Target, a GGDEF domain-containing protein from Vibrio: YIDLITAGNDPFKLHALKEFFIQSTFLFLFNLFIYKGLRSIECYWHGIWQTQYEQVEKLERLLEIDELTGCYSRFKGNQLIEQQIQRAQPFTLLYIDLDGFKAVNDEFGHDAGDKVLQITTQRILHLLDDGQFATRIGGDEFILCLPNIEDTKELEQFQSLLHHACSAPIFIHFQNVHIGLSVGMARFPHEGSCSDSLIQHADQMMYLTKRSRT

Starting design, a 92-residue minibinder: PSPEETAKIKAALMIELFENKALLEKLKKEFDDDIDKFKKEYAKLAKEKDRPGGHDKLKQLVQDQKEKLLEDLEKIDKRFAAIYEILFLLNQ

Folding the sequences together gives this model.
């Protein structure tokens, strides 16, 4: 032990010190090799993980848009409504149902019904300003979110425009087809404090409007 | 620990490193099989998305897969952190 400290002029002690440095250098370089090997494996794993995570996120983005109409999906529309509520910004929801849609499907088939949905959606989207959006809930039901309109007279004017734009004939199978709208309304915060209660209120008002036509 | 014991542990870690390549190929296959299973279930549910609760099922499936991937990332990070800690202690 002590002899290594005094090895400067002793050939046997100098040889032992030299062997110690060679051994220590080898162990150091071996440790760097192991460390670099482990880092390489770690980076490989993170690459695999990131590729799969990106694939799952791509599929999630496909859930954001209704593929038939190009409206927002139910999921995305609800998310956007919740964001408006969290910002405490007033807005109006319109719940919309297409009058006569089942009859179109029954008479002209589901491909014709799909065309009615696409054309009606284009007409609805054309009326919307920046920040307003449409969501397809399913079948022939839609929700519009209107952050720029809360005055009663402006809402009545918008609903009149909506009915007028959607009342135009749709040309299907060499015939003009007509559909109507049943519309219900809910205003945040007046008619509800969360997405579910607002949608439920607007749906009820839409249903009452539909029943009053019998 | 002695220099000889340290060298034996480092040799064992080097052997583990090379055998971990085979383990990583096996784990990669498990990751690929899991994502394929997810894609098949997604495709099945996507055909029924307009049925009651169909969108909710797809949303839940996607969220469950994202959580699983994040848990897998955490396990991988903890494994490497533990290995690096052992390597650091061996060089004291």

The site was a helical stretch of the target running from Phe30 to Leu63, rich in aromatic and aliphatic side chains, with Trp45 and Trp49 near its middle. The binder lay along it with two helices joined by a loop. All structures and binding changes were computed predictions, and none was measured in the laboratory. Residues below belong to the binder unless marked as the target's.

Step 1, p.His55Tyr + p.Leu87Phe, raised predicted affinity. Both positions lay in helix 2. His55 had made no steady contact, whereas Tyr55 packed against target Leu63, Phe75, Lys76 and Gln79. Phe87 kept the leucine's contact with target Ile34 and also reached target Tyr35. Nearby in the sequence, Asp50 gained a salt bridge to target Arg74. The larger rings probably buried more surface at both ends of the site, although their contributions could not be separated. This variant became the current lead.

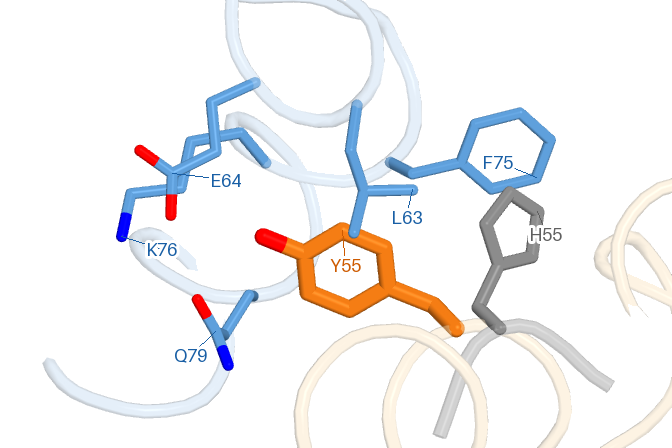
The p.His55Tyr mutation, with the old side chain in gray, the new one in orange and target Leu63, Glu64, Phe75, Lys76 and Gln79 in blue. Each close-up shows one of several predicted models, with close polar atoms joined by dashes; the text counts only contacts that most of the models share.

In step 2, p.Phe38Tyr + p.Lys39Asn + p.Asn91Ser gave a much poorer predicted binder and was discarded. In helix 1, Tyr38 retained target Val56 but lost the phenylalanine's packing against target Leu59. Lys39 and Asn91 had hydrogen-bonded to target Gln55 and Asn31, respectively, and their shorter replacements only grazed the surface. Lost reach and a hydroxyl beside a nonpolar patch were both plausible causes.

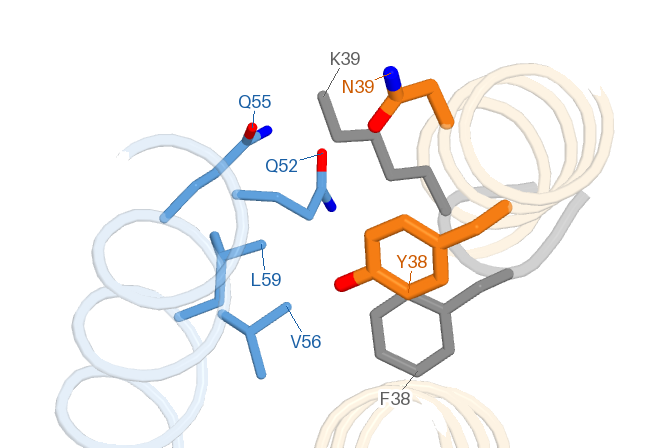
The p.Phe38Tyr + p.Lys39Asn mutations with target Gln52, Gln55, Val56 and Leu59.

Step 3, p.Leu27Glu + p.Phe88Tyr, was predicted to be harmless but brought no gain, so the lead was unchanged. Glu27 in helix 1 packed against target Trp45 as the leucine had, presumably through its methylene groups. Phe88 in helix 2 had only brushed target Tyr35, and Tyr88 made no steady contact, so little was at stake there.

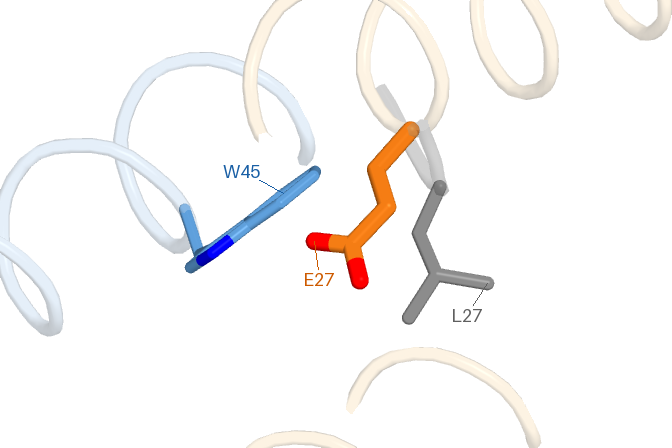
The p.Leu27Glu mutation beside target Trp45.

With p.Lys28Leu + p.Asp50Trp + p.Asn91Glu in step 4, predicted affinity fell sharply. The complex could not be modelled reliably, leaving only the old contacts as evidence. Lys28 had rested on target Ile48, the loop residue Asp50 had paired with target Arg74 and packed against target Phe75, and Asn91 had hydrogen-bonded to target Asn31. A bulky indole may have crowded the loop, but no single mutation could be blamed.

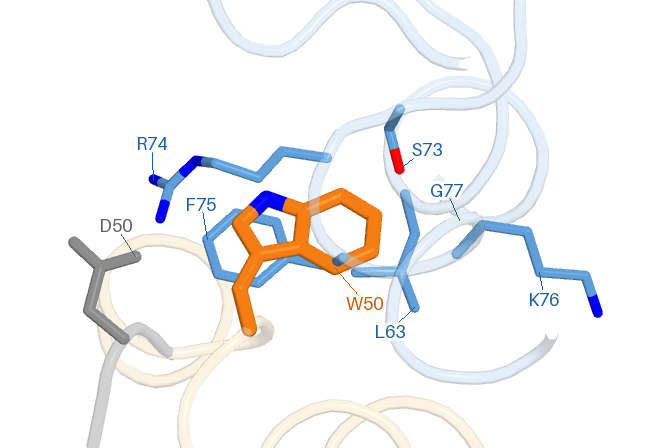
The p.Asp50Trp mutation, laid onto the earlier pose, near target Arg74, Phe75 and Lys76.

The step 5 combination, p.Asp32Glu + p.Tyr42Asp + p.Leu69Met, was predicted to be very harmful. Its binding position was also uncertain. Asp32 had hydrogen-bonded to target Gln52, while Tyr42 had packed against target Leu59 and hydrogen-bonded to its backbone. Leu69, in helix 2, had nestled among target Trp49, Gln52, Tyr53 and Val56. Aspartate could hardly have matched the tyrosine's reach or nonpolar surface, and the two conservative changes may also have disturbed close fits.

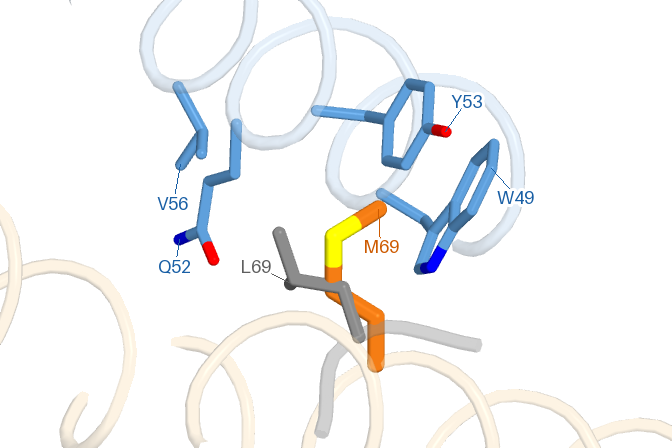
The p.Leu69Met mutation, laid onto the earlier pose, among target Trp49, Gln52, Tyr53 and Val56.

Step 6, p.Leu24Thr + p.Leu27Glu + p.Asp50Asn, produced a better predicted binder, which became the current lead. In helix 1, Leu24 had packed against target Ile41 and Trp45. Thr24 instead lay against target Tyr44 and Trp45 and hydrogen-bonded to the latter, which Glu27 also touched. Asn50 gave up the salt bridge to target Arg74 and settled against target Asp196, where a neutral amide should be more welcome than a carboxylate. Ala46 gained a backbone hydrogen bond to target Arg74 and packing against target Phe75. Because p.Leu27Glu had brought no evident benefit in step 3, the other mutations seemed likelier sources of the gain.

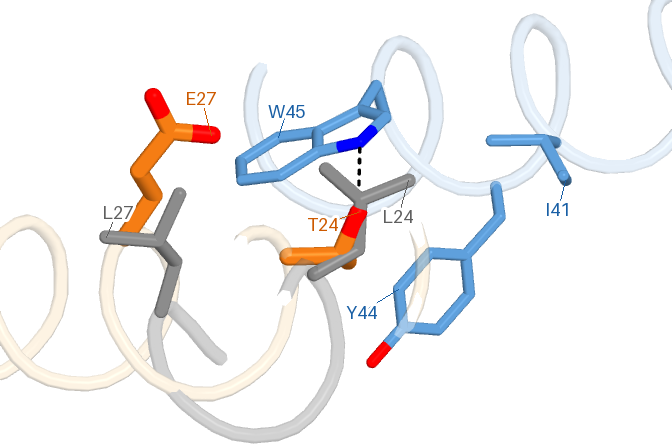
The p.Leu24Thr + p.Leu27Glu mutations with target Ile41, Tyr44 and Trp45.

Predicted affinity fell in step 7, p.Thr24Leu + p.Tyr55His, and the lead was retained. Leu24 returned to target Ile41 and Trp45 without the threonine's hydrogen bond. Tyr55 had spanned target Leu63, Glu64, Phe75, Lys76 and Gln79, hydrogen-bonding to the glutamate, whereas His55 engaged only target Leu63. Ala46 and Asn50 also lost their contacts. This suggested that the tyrosine helped anchor the loop end, though the paired reversion did not isolate it.

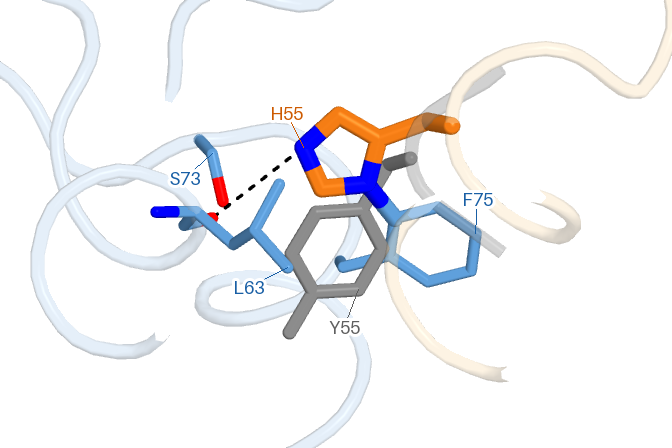
The p.Tyr55His mutation, with the old binder laid onto the new pose, near target Leu63, Ser73 and Phe75.

Step 8, p.Phe31Asn + p.Ile35Ala + p.Leu69Lys, yielded a far poorer predicted binder. Phe31 had packed against target Trp45 and Ile35 against target Gln52, but Asn31 scarcely reached the glutamine and Ala35 had no steady partner. Lys69 left the leucine's niche by target Trp49 and Tyr53 and hydrogen-bonded to target Gln55. The binder shifted, and Thr24, Glu27 and Lys28 lost their packing. Stripping so much hydrophobic surface from the center probably unseated it.

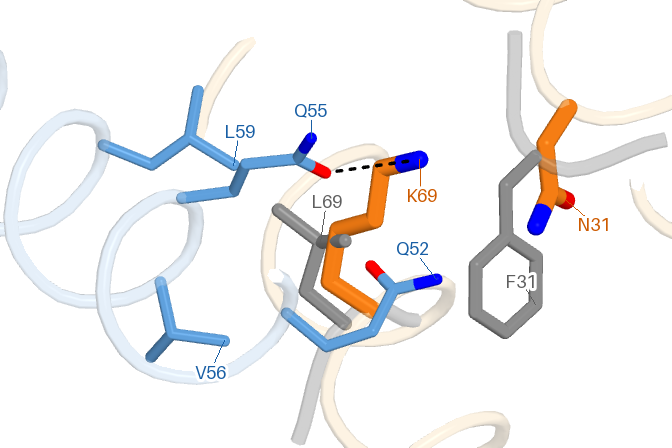
The p.Phe31Asn + p.Leu69Lys mutations, with the old binder laid onto the new pose, near target Gln52, Gln55, Val56 and Leu59.

In step 9, p.Thr24Leu + p.Leu58Tyr was predicted to be severely harmful. No dependable complex emerged. Besides removing the threonine from target Tyr44 and Trp45, the pair replaced a helix 2 leucine that had fitted against target Leu63 and Phe75. Earlier designs had docked with Leu24, so the larger, more polar Tyr58 was the likelier reason for the loss of a defined pose.

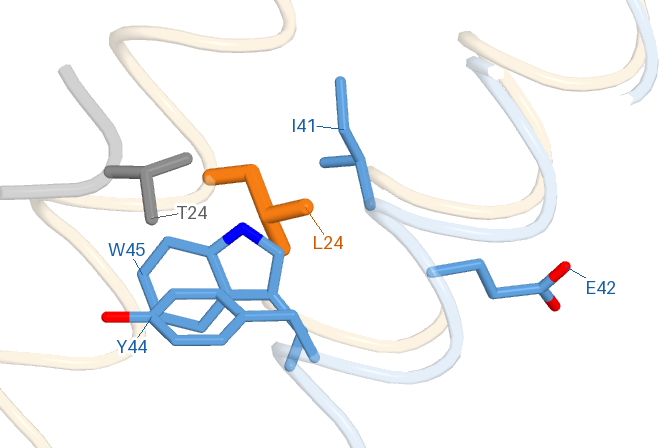
The p.Thr24Leu mutation, laid onto the earlier pose, near target Ile41, Glu42, Tyr44 and Trp45.

The single mutation of step 10, p.Arg51Pro, was predicted to be helpful and was carried forward in the current lead. Arg51, in the loop, had made only glancing contact with target Asn78 and Glu82, and Pro51 merely skimmed the glutamate. Elsewhere, Leu17 lost its packing against target Ile41. These contacts did not explain the gain. Proline restricts backbone rotation and may have steadied the loop in a shape suited to the target.

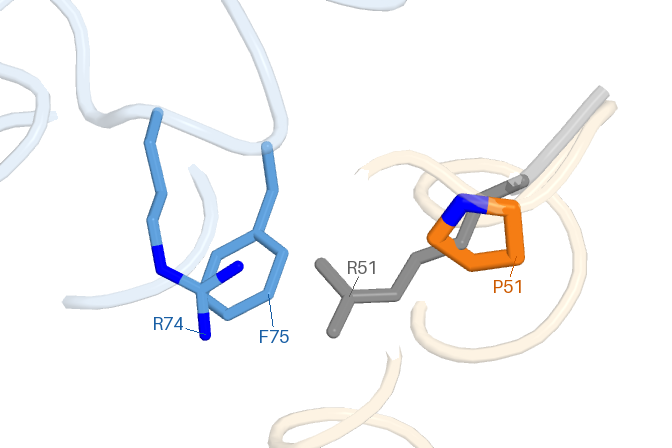
The p.Arg51Pro mutation near target Arg74 and Phe75.

Step 11, p.Leu13Gln + p.Ala46Tyr + p.Gln65Ile, left predicted affinity essentially unchanged and was not adopted. Leu13 had been marginal beside target Ile34, and Gln13 made no steady contact. Tyr46, near the end of helix 1, packed against target Arg74 and Phe75 but lacked the alanine's backbone hydrogen bond. Ile65 met target Val56 as the glutamine had. Phe31 and Phe38 gained packing while Phe31 and Asp32 lost their hydrogen bonds to target Gln52, so gains and losses may have cancelled.

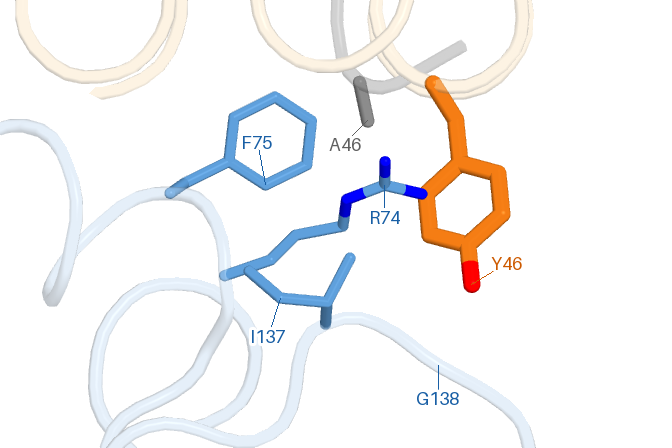
The p.Ala46Tyr mutation, with the old binder laid onto the new pose, near target Arg74, Phe75, Ile137 and Gly138.

Step 12 applied p.Thr24Leu alone, and predicted affinity fell. Leu24 kept the threonine's packing against target Tyr44 and Trp45 and added target Ile48. Further along helix 1, however, Phe31, Asp32 and Ile35 lost hydrogen bonds or packing with target Gln52. Thr24 had shown no hydrogen bond in the current lead, so its advantage may have lain in its smaller size, which could let the helix seat properly. The threonine was kept.

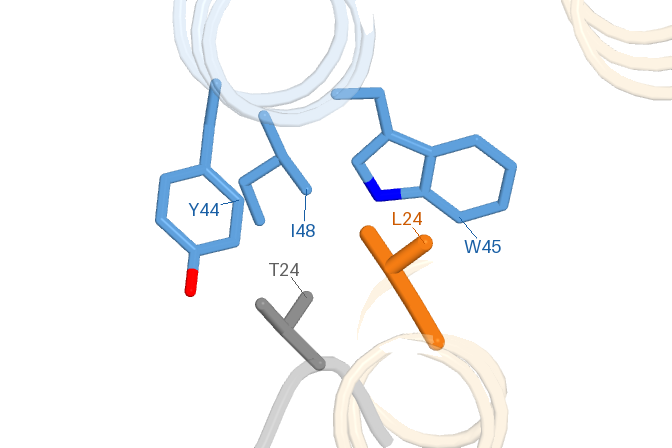
The p.Thr24Leu mutation, with the old binder laid onto the new pose, beside target Tyr44, Trp45 and Ile48.

A poorer predicted binder resulted from step 13, p.Glu27Ile + p.Phe31Thr + p.Asn50Asp. Ile27 and Thr31 both lost the packing their predecessors had made against target Trp45, and Thr31 touched target Gln52 without the backbone hydrogen bond. Ile35, Phe38 and Lys39 also lost contacts. Asp50 left target Asp196, restored the salt bridge to target Arg74 and engaged target Phe75 and Asn78. These loop contacts apparently did not offset the disruption along helix 1.

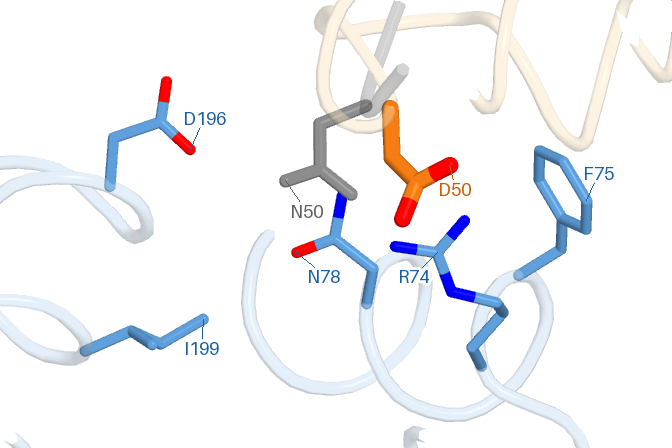
The p.Asn50Asp mutation among target Arg74, Phe75, Asn78 and Asp196.

In step 14, p.Phe38Glu + p.Lys49Tyr lowered predicted affinity substantially. Phe38 had covered target Val56 and Leu59, but Glu38 found no steady partner, and the neighboring hydrogen bonds to target Gln52 and Gln55 disappeared. In the loop, Lys49 had been free of steady contacts and Tyr49 only brushed target Asp196. A charge facing the aliphatic patch was therefore the more probable cause, consistent with the result for a more polar residue there in step 2.

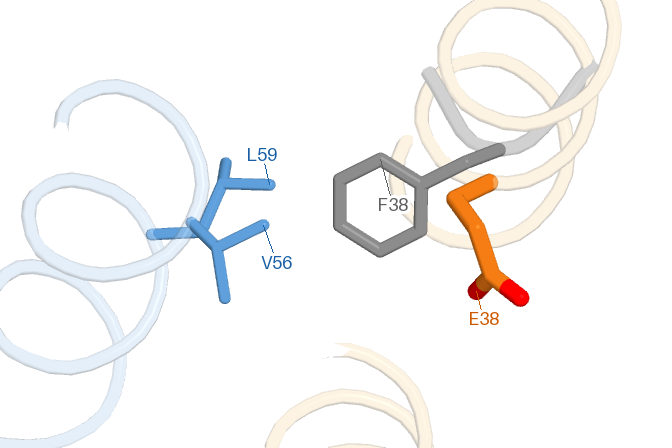
The p.Phe38Glu mutation opposite target Val56 and Leu59.

Step 15, p.Val62Pro + p.Leu73Glu, was predicted to be strongly harmful. The binder could not be placed with confidence. Val62 had packed against target Glu60 and Leu73 against target Trp49. Proline within helix 2 would be expected to distort the backbone, and glutamate would put a charge where a hydrophobic side chain had covered the indole. Either could have been responsible.

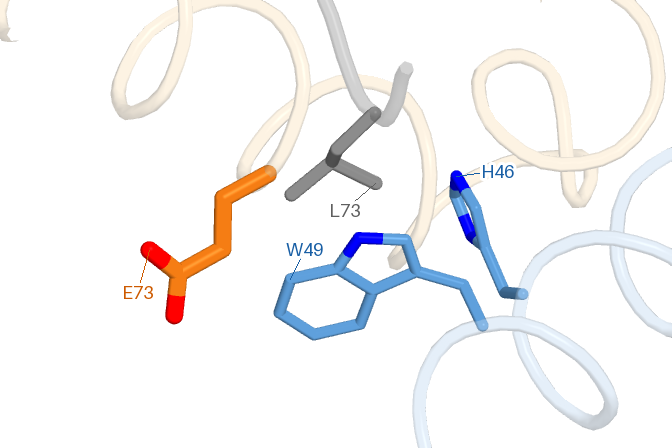
The p.Leu73Glu mutation, laid onto the earlier pose, beside target His46 and Trp49.

Step 16, p.Val62Gln + p.Leu69Val + p.Leu73Trp, gave a much poorer predicted binder, again without a reliable pose. Gln62 replaced the compact valine beside target Glu60. Both leucines had packed against target Trp49, and shortening one while enlarging the other may have left a gap next to a clash. Hydrophobic character alone did not appear sufficient on this face of helix 2.

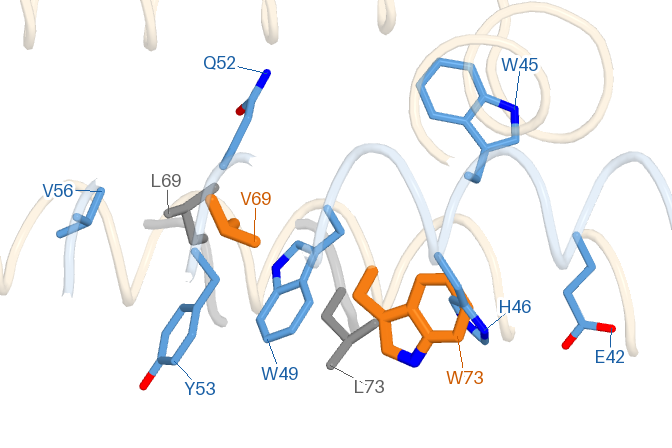
The p.Leu69Val + p.Leu73Trp mutations, laid onto the earlier pose, near target Trp45, Trp49, Gln52, Tyr53 and Val56.

With p.Glu27Ile + p.Asp56Glu + p.Ile83Tyr in step 17, predicted affinity declined. Each position kept its partner: Ile27 packed against target Trp45, Glu56 remained at the fringe of target Gln79, and Tyr83 packed against target Leu38. The mutated residues' own contacts thus did not explain the result. Lys59 lost its salt bridges to target Glu60 and Glu64, possibly because the longer acid at position 56, a helical turn away, competed for it.

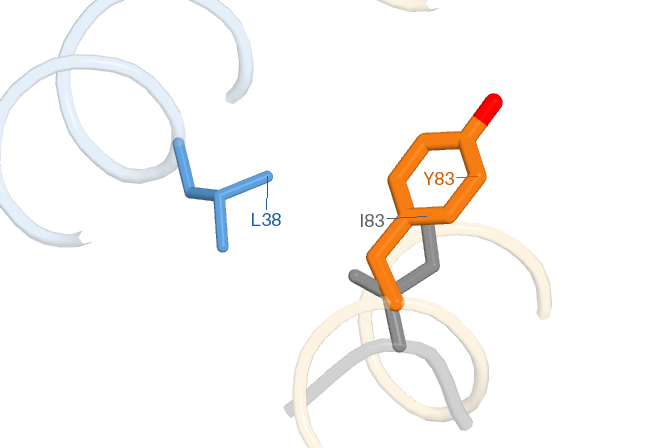
The p.Ile83Tyr mutation beside target Leu38.

The best design was the lead from step 10, which carried p.Leu24Thr + p.Leu27Glu + p.Asp50Asn + p.Arg51Pro + p.His55Tyr + p.Leu87Phe. It was a far better predicted binder than the starting design, and its interface was modelled with confidence.

Final design: PSPEETAKIKAALMIELFENKALTEKEKKEFDDDIDKFKKEYAKLAKEKNPPGGYDKLKQLVQDQKEKLLEDLEKIDKRFAAIYEIFFLLNQ

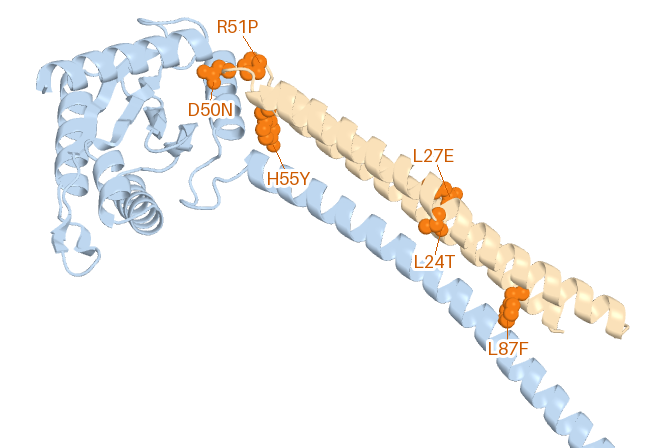
The whole final complex, with the target in pale blue, the binder in pale orange and side chains that differ from the start as orange spheres.

Overall, the predictions favored a closely fitted hydrophobic center: Phe31 against target Trp45 and Gln52, Phe38 over target Val56 and Leu59, and leucines at 69 and 73 against target Trp49. Hydrogen bonds from Asp32, Lys39, Tyr42 and Asn91, and salt bridges from Lys59 to target Glu60 and Glu64, bordered this packing. Phe80 and Tyr84 extended it toward target Ile41 and Leu38 but were never varied. At the ends, the favored designs had aromatic rings, with Tyr55 reaching target Leu63 and Phe75, and Phe87 meeting target Ile34 and Tyr35. The only preferences isolated by single mutations were threonine over leucine at 24 and proline over arginine in the loop at 51. With the caution that other mutations came in groups, the predictions argued against charged or smaller residues in the center, extra bulk at 58 or 73, shortened hydrogen-bonding side chains at the rim, and proline in the middle of helix 2.